User: My starting design is a 63-residue minibinder against a response regulatory domain-containing protein from the Patescibacteria group. How does it sit?

Target: MSLSKFIKHFRKILVVEDDAVLRSALADKFREKGYVVLEASAAQGVLTIVASEKPNALVLDLILPMEDGISLLEELRNSGYTMPVVILSNLLGSEDLRADATRLDSEFYNKSSTSLDEVVSAIEKRL

Binder: MSEEDRRLRRQVREIVREQRRRLRHGSPAARASIRAIIREFLEDVKDDPELADVYRLVAPLLP

The two are predicted to dock like this:
Amino acid sequence: MSLSKFIKHFRKILVVEDDAVLRSALADKFREKGYVVLEASAAQGVLTIVASEKPNALVLDLILPMEDGISLLEELRNSGYTMPVVILSNLLGSEDLRADATRLDSEFYNKSSTSLDEVVSAIEKRL
Amino acid sequence: MSEEDRRLRRQVREIVREQRRRLRHGSPAARASIRAIIREFLEDVKDDPELADVYRLVAPLLP
């Protein structure tokens, strides 16, 4: 395994977002910083991706087809995954939602008030 | 050393810091996976004098 392949194994970001424009914009921003970016448009299959690809961090939307993102995050934590998770959602952060994010060792950011650069910085702070 | 070489070494130092934390606090499955990747890399580069400094940075992650 070369040095570049070694570095690549440990600098993977998984973006879970059903909006293709936002998903692509997030992925492009992380790739500009040198990350390998994995993309998912739904909650289904995310645990399989995490098990096989072992991303170093996730950006997670709470509103996903078929399953809410808090339920997905609970499954990840119950499966023993501890990587940083940044929640990026249009939902206004209620006290209950912020408590859930804290309980699940994650940070909540609102899409309407958070730039893409701020999402990247939030992930980098936790890596 | 070139600027690219310095950039790669900085990335290695960041990875070591991050994986040391995960090796302390991660699940047994996560720790085993991290160690397997590190072990493969170290075996592949152990005799490369141009990567001796990288070897010394990464090797302490293994017991």
């Amino acid at each position: 395994m070369s040095l570049s392949k070694f570095i690549k194994h440990f600098r993977k970001i998984l973006v879970v977002e059903d909006d293709a424009v936002l998903r692509s914009a997030l992925a492009d921003k992380f790739r500009e910083k040198g990350y390998v970016v994995l993309e998912a448009s739904a909650a289904q299959g995310v645990l399989t991706i995490v098990a096989s690809e072992k991303p170093n961090a996730l950006v997670l939307d709470l509103i996903l087809p078929m399953e809410d993102g808090i339920s997905l995050l609970e499954e990840l934590r119950n499966s023993g995954y501890t990587m940083p998770v940044v929640i990026l959602s249009n939902l206004l952060g209620s006290e209950d939602l912020r408590a859930d994010a804290t309980r699940l060792d994650s940070e909540f950011y609102n899409k309407s008030s958070t730039s893409l650069d701020e999402v990247v910085s939030a992930i980098e702070k936790r890596l | 050393m070139s600027e690219e070489d310095r950039r790669l070494r900085r990335q290695v130092r960041e990875i070591v810091r991050e994986q040391r934390r995960r090796l302390r606090h991660g699940s047994p499955a996560a720790r085993a996976s991290i160690r397997a990747i590190i072990r493969e890399f170290l075996e592949d580069v152990k005799d490369d004098p141009e990567l001796a400094d990288v070897y010394r940075l990464v090797a302490p992650l293994l017991p």

Reply: Its three helices cover the target's N-terminal helix. The binder's Ile15, Ile37 and Phe41 lie against a hydrophobic patch formed by the target's Leu3, Phe6, Ile7 and Phe10, with polar contacts around the edge. Every structure and every gain, loss or tie here is a computational estimate, with nothing measured.

User: In the binder's first helix, Leu8 touches the target's Leu3 and Ile7, and Ile15 its Phe6, Ile7, Phe10 and Arg11. Does tyrosine in place of both Leu8 and Ile15 enhance binding?

Reply: No, it reduces predicted binding, and no reliable pose emerges. The rings may crowd the interface, though either substitution could be responsible.

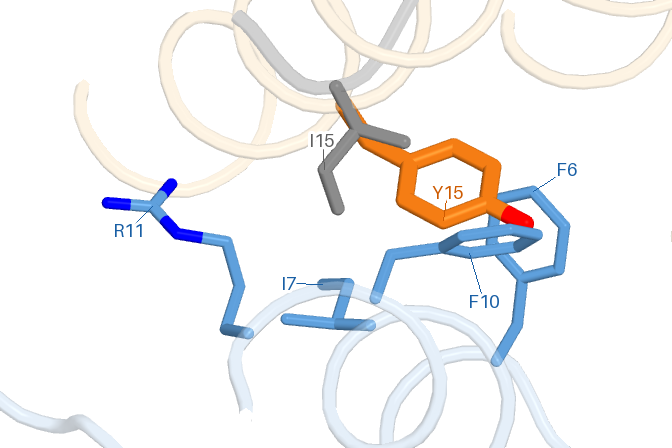
Tyrosine in place of Ile15, overlaid on the earlier pose by the target's Phe6, Ile7, Phe10 and Arg11, with the old side chain gray, the new orange and the target blue. Throughout, dashed lines are the polar contacts of just the one model drawn; the description keeps to bonds found in a majority of the models.

User: Phe41, in the second helix, rests on the target's Ser2, Leu3 and Phe6. Would valine in place of Phe41, with phenylalanine in place of Leu8, be a gain or a loss?

Reply: A predicted loss, with the binder's placement uncertain. Valine may leave a hollow where the ring sat, but this trial cannot separate the substitutions.

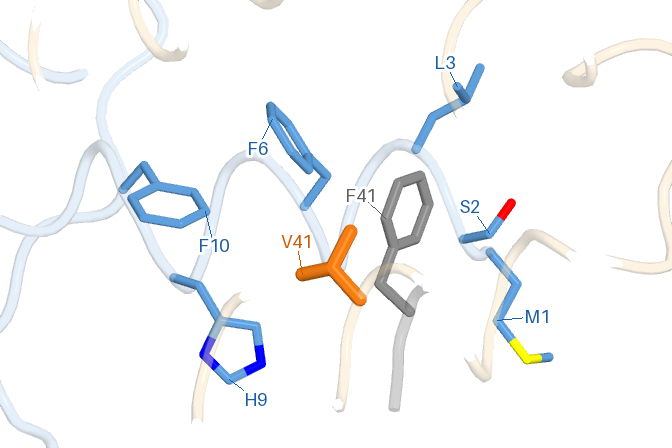
Valine in place of Phe41, near the target's Ser2, Leu3 and Phe6.

User: Pro63, at the binder's tail, has no stable target contact. What is the expected affinity change for glutamine in place of Pro63?

Reply: None to speak of. Glutamine also stays clear, which probably explains the tie, although the binder's Gln11 now meets the target's Gly34.

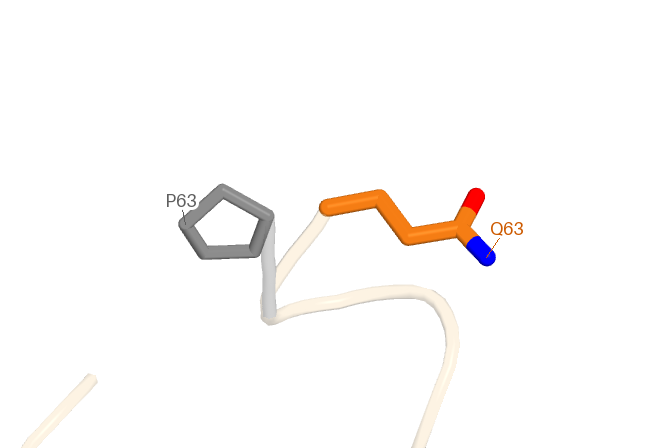
Glutamine in place of Pro63, with no target residue close enough to draw.

User: Classify the effect of glutamate in place of the patch-facing Ile15, plus lysine in place of Ser27, a loop residue with no lasting contact.

Reply: Decreased, by prediction, with no dependable pose. Burying a charge among hydrophobic side chains is the likelier cause, though lysine may contribute.

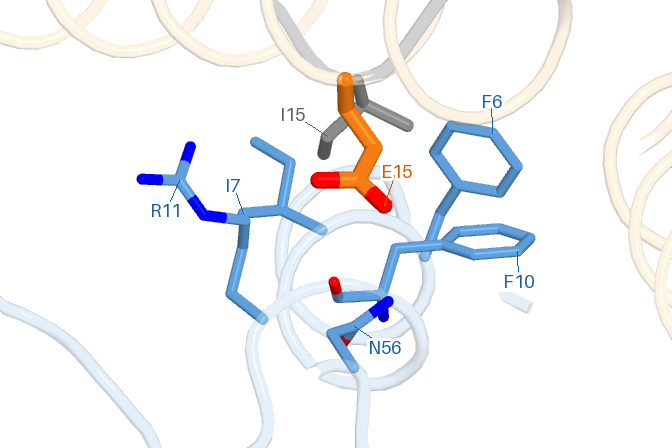
Glutamate in place of Ile15, overlaid on the earlier pose near the target's Phe6, Ile7, Phe10 and Arg11.

User: Ile34, in the second helix, only grazes the target's Phe10. Would valine in place of Ile34, with methionine in place of Leu8, make a stronger or weaker candidate?

Reply: Neither; it seems equivalent in the predictions. Flexible methionine keeps leucine's contacts with the target's Leu3 and Ile7, apparently filling the same role. Valine falls out of reach, while the binder's Ile38 meets the target's Phe6.

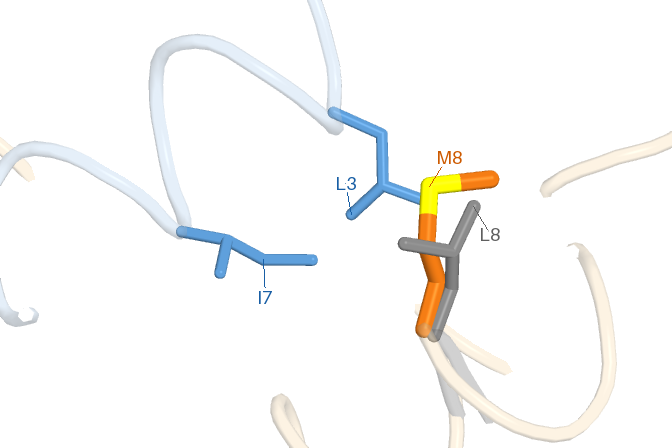
Methionine in place of Leu8, beside the target's Leu3 and Ile7.

User: In the first helix, Glu14 forms a salt bridge with the target's Arg11, and Arg22 brushes its Asn56. Do alanine in place of Glu14 and glutamate in place of Arg22 improve binding?

Reply: No, predicted binding stays about the same. The bridge goes, Glu22 reaches the target's Arg31, and the binder's Ile38 meets the target's Phe6. Either the bridge matters little or the new contacts compensate.

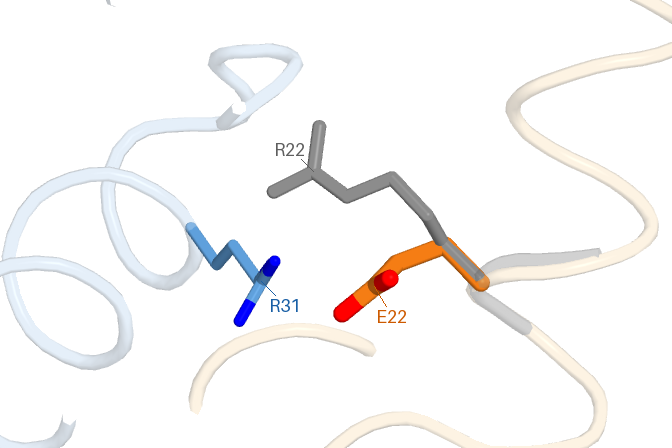
Glutamate in place of Arg22, with the target's Arg31.

User: Glu18 leans on the target's Leu127, and the loop residue Leu51 skims its Leu3. Do alanine in place of Glu18 and glutamate in place of Leu51 enhance binding?

Reply: No, modelled binding is essentially unaltered. Alanine loses the contact and Glu51 still skims the target's Leu3, so both positions look peripheral in this pose. The starting design remains the parent sequence.

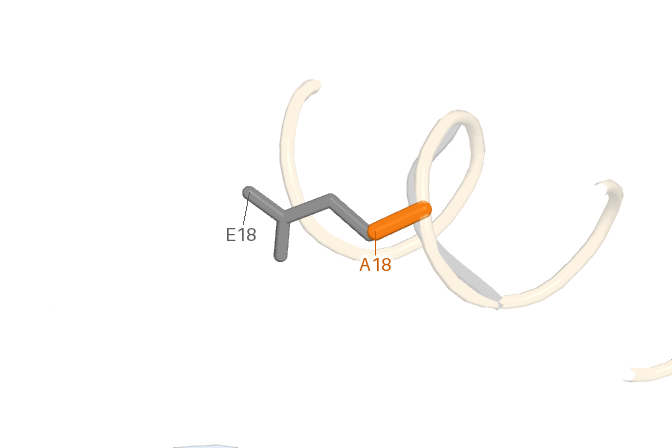
Alanine in place of Glu18, with no target residue within drawing range.

User: Arg21, in the first helix, hydrogen-bonds to the backbone of the target's Leu127. Would glutamate in place of Arg21 be a gain or a loss?

Reply: A predicted gain, making this the parent sequence. Glu21 has no steady contact, but the binder's Gln11 now hydrogen-bonds to the target's Arg11, and its Ile38 meets the target's Phe6. A less positive binder may suit this lysine- and arginine-rich stretch of the target.

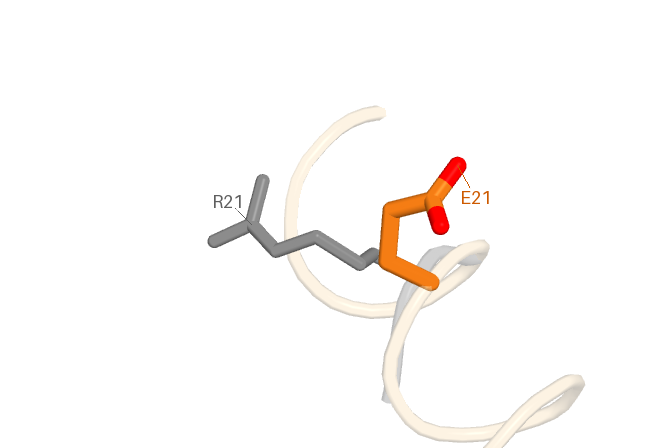
Glutamate in place of Arg21, with no target residue near enough to show.

User: Nearby, Gln19 lies against the target's Phe10. What is the expected affinity change for leucine in place of Gln19?

Reply: An increase, and the parent sequence takes on the leucine. It touches the same ring, and a compact hydrocarbon probably suits that surface better than a polar amide.

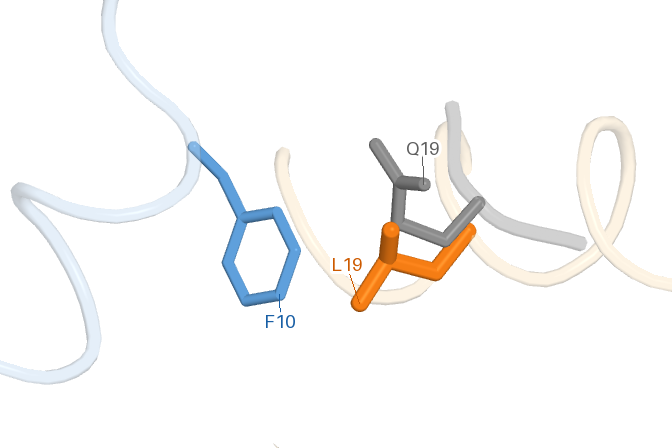
Leucine in place of Gln19, against the target's Phe10.

User: Leu8 still touches the target's Leu3 and Ile7, while Ser33, in the second helix, makes no stable contact. Classify glutamine in place of Leu8 together with glutamate in place of Ser33.

Reply: Predicted binding is increased, and both join the parent sequence. Gln8 keeps leucine's partners and Glu33 stays off the target, so the contacts don't explain the gain. A polar edge or added negative charge might help, but neither substitution can be credited alone.

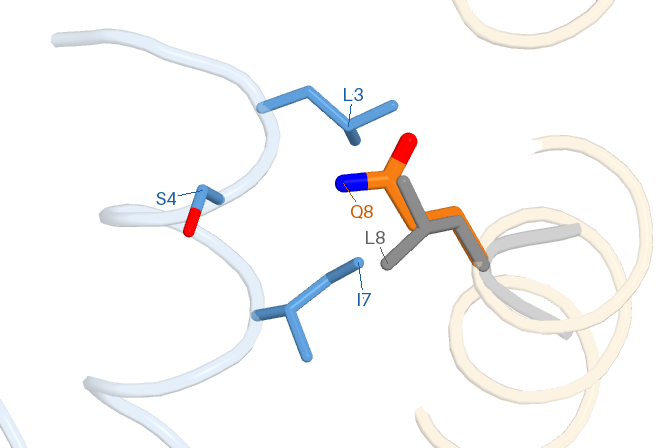
Glutamine in place of Leu8, by the target's Leu3, Ser4 and Ile7.

User: Glu14 now just grazes the target's Arg11, and Leu19 covers its Phe10. Would serine in place of Glu14 and tyrosine in place of Leu19 make a stronger or weaker candidate?

Reply: Much weaker, the predictions suggest. Ser14 makes no lasting contact, while Tyr19 still touches the ring. The binder's Ile38 gains the target's Phe6, but other links vanish: binder Arg10 to the backbone of target Leu127, binder Glu18 to target Arg11, and binder Leu51 to target Leu3. Bulky tyrosine may shift the binder, though serine could also loosen the helix.

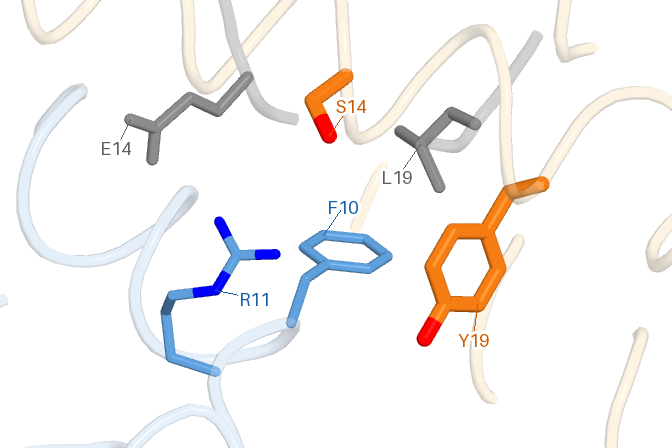
Tyrosine in place of Leu19 and serine in place of Glu14, near the target's Phe10 and Arg11.

User: In the parent sequence, Glu18 now forms a salt bridge with the target's Arg11. Does methionine in place of Glu18 improve binding?

Reply: No, it is predicted to bind far worse. Methionine settles on the target's Phe10. The binder's Gln11 picks up the target's Arg11 and Leu127 backbone, but its Ile15 loses that arginine and its Arg22 nears the target's like-charged Lys12. Losing the bridge probably matters; alanine was tolerated here in a parent sequence that had none to lose.

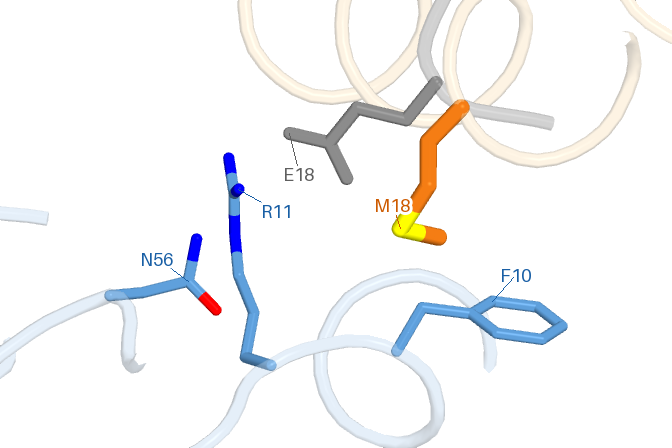
Methionine in place of Glu18, near the target's Phe10, Arg11 and Asn56.

User: Ile15 sits against the target's Ile7, Phe10 and Arg11. Does tryptophan in place of Ile15 enhance binding?

Reply: No, it sharply reduces predicted binding and leaves no trustworthy pose. Here Ile15 changes alone, and with the tyrosine and glutamate trials this suggests a snug site wanting a modest hydrophobic side chain.

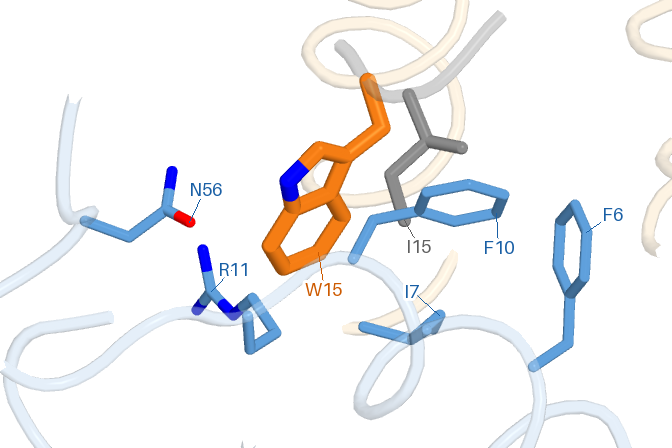
Tryptophan in place of Ile15, among the target's Phe6, Ile7, Phe10 and Arg11.

User: Gln8 touches the target's Leu3 and Ile7. Would asparagine in place of Gln8 be a gain or a loss?

Reply: Neither one, as modelled. The shorter amide keeps only the target's Ile7, while the binder's Gln11 gains a hydrogen bond to the target's Arg11. This edge position seems forgiving of a smaller side chain.

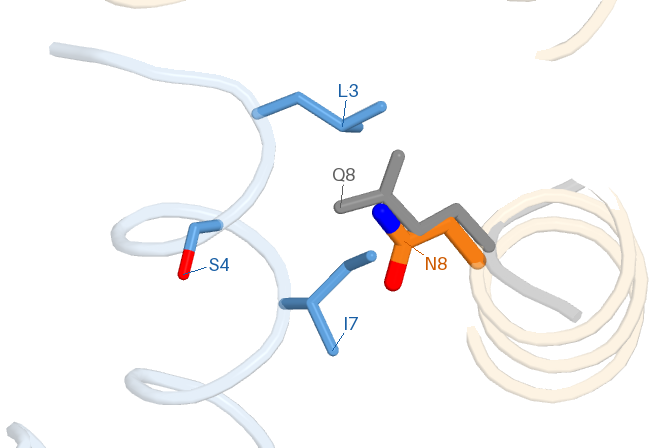
Asparagine in place of Gln8, near the target's Leu3, Ser4 and Ile7.

User: Ile37, in the second helix, contacts the target's Met1, Phe6, His9 and Phe10. What is the expected affinity change for tyrosine in place of Ile37, with glutamate in place of Ile15 on the same patch?

Reply: A large decrease, with no convincing pose. Every replacement of Ile15 so far accompanies a loss, so tyrosine's own effect is unclear.

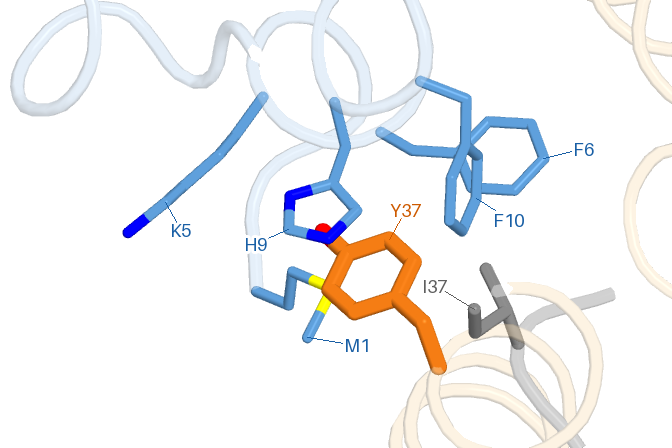
Tyrosine in place of Ile37, by the target's Met1, Phe6, His9 and Phe10.

User: Glu40, also in the second helix, rests on the target's Met1. Classify the effect of lysine in place of Glu40.

Reply: Unchanged, by prediction, so the parent sequence stands. Lysine keeps the contact, which probably relies on the side chain's carbon stem more than its charge.

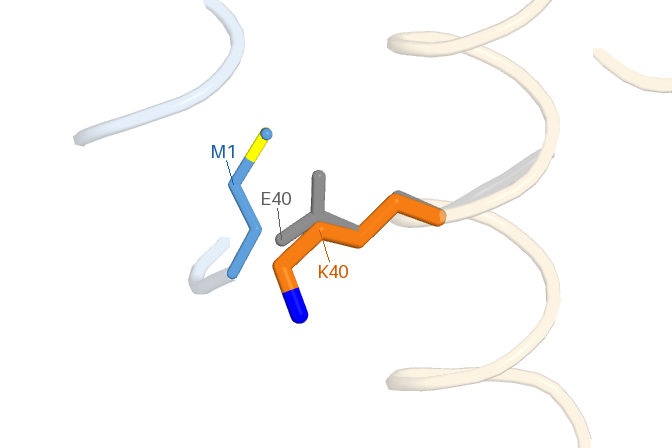
Lysine in place of Glu40, beside the target's Met1.

User: Which design is best overall?

Reply: The one with glutamine in place of Leu8, leucine in place of Gln19, and glutamate in place of both Arg21 and Ser33. Its predicted binding is far better than the starting design's, and its interface is confidently modelled.

Final binder: MSEEDRRQRRQVREIVRELRERLRHGSPAARAEIRAIIREFLEDVKDDPELADVYRLVAPLLP

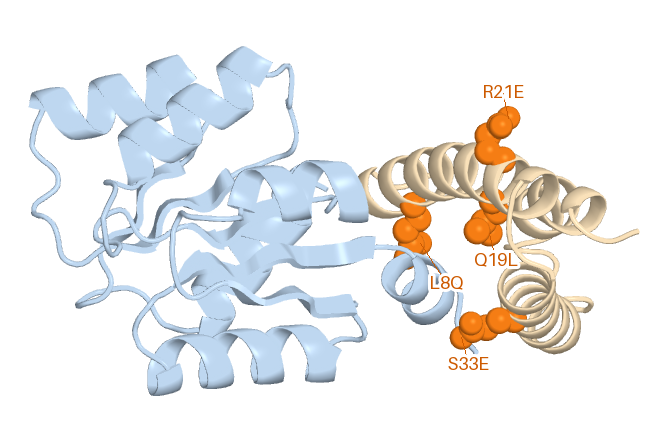
The whole final complex, with the target pale blue, the binder pale orange and the side chains that differ from the start as orange spheres.

User: What does this target want from a binder?

Reply: The predictions favor close hydrophobic cover of its N-terminal helix. That means the binder's Ile15 against the target's Ile7 and Phe10, leucine at binder position 19 on that same ring, and the binder's Ile37 and Phe41 over the target's Met1 and Phe6, though those two are never changed alone. The binder's Val12, Val54 and Val58 complete the cover.

At the edge, they favor keeping the binder's Glu18 paired with the target's Arg11, and glutamate over arginine at binder position 21. Binder position 8 accepts a polar amide, and position 40 either charge. They disfavor bulk or charge at position 15 and methionine at 18. Aromatic rings at 8, 19 or 37 and valine at 41 also merit caution, although that evidence comes only from paired substitutions.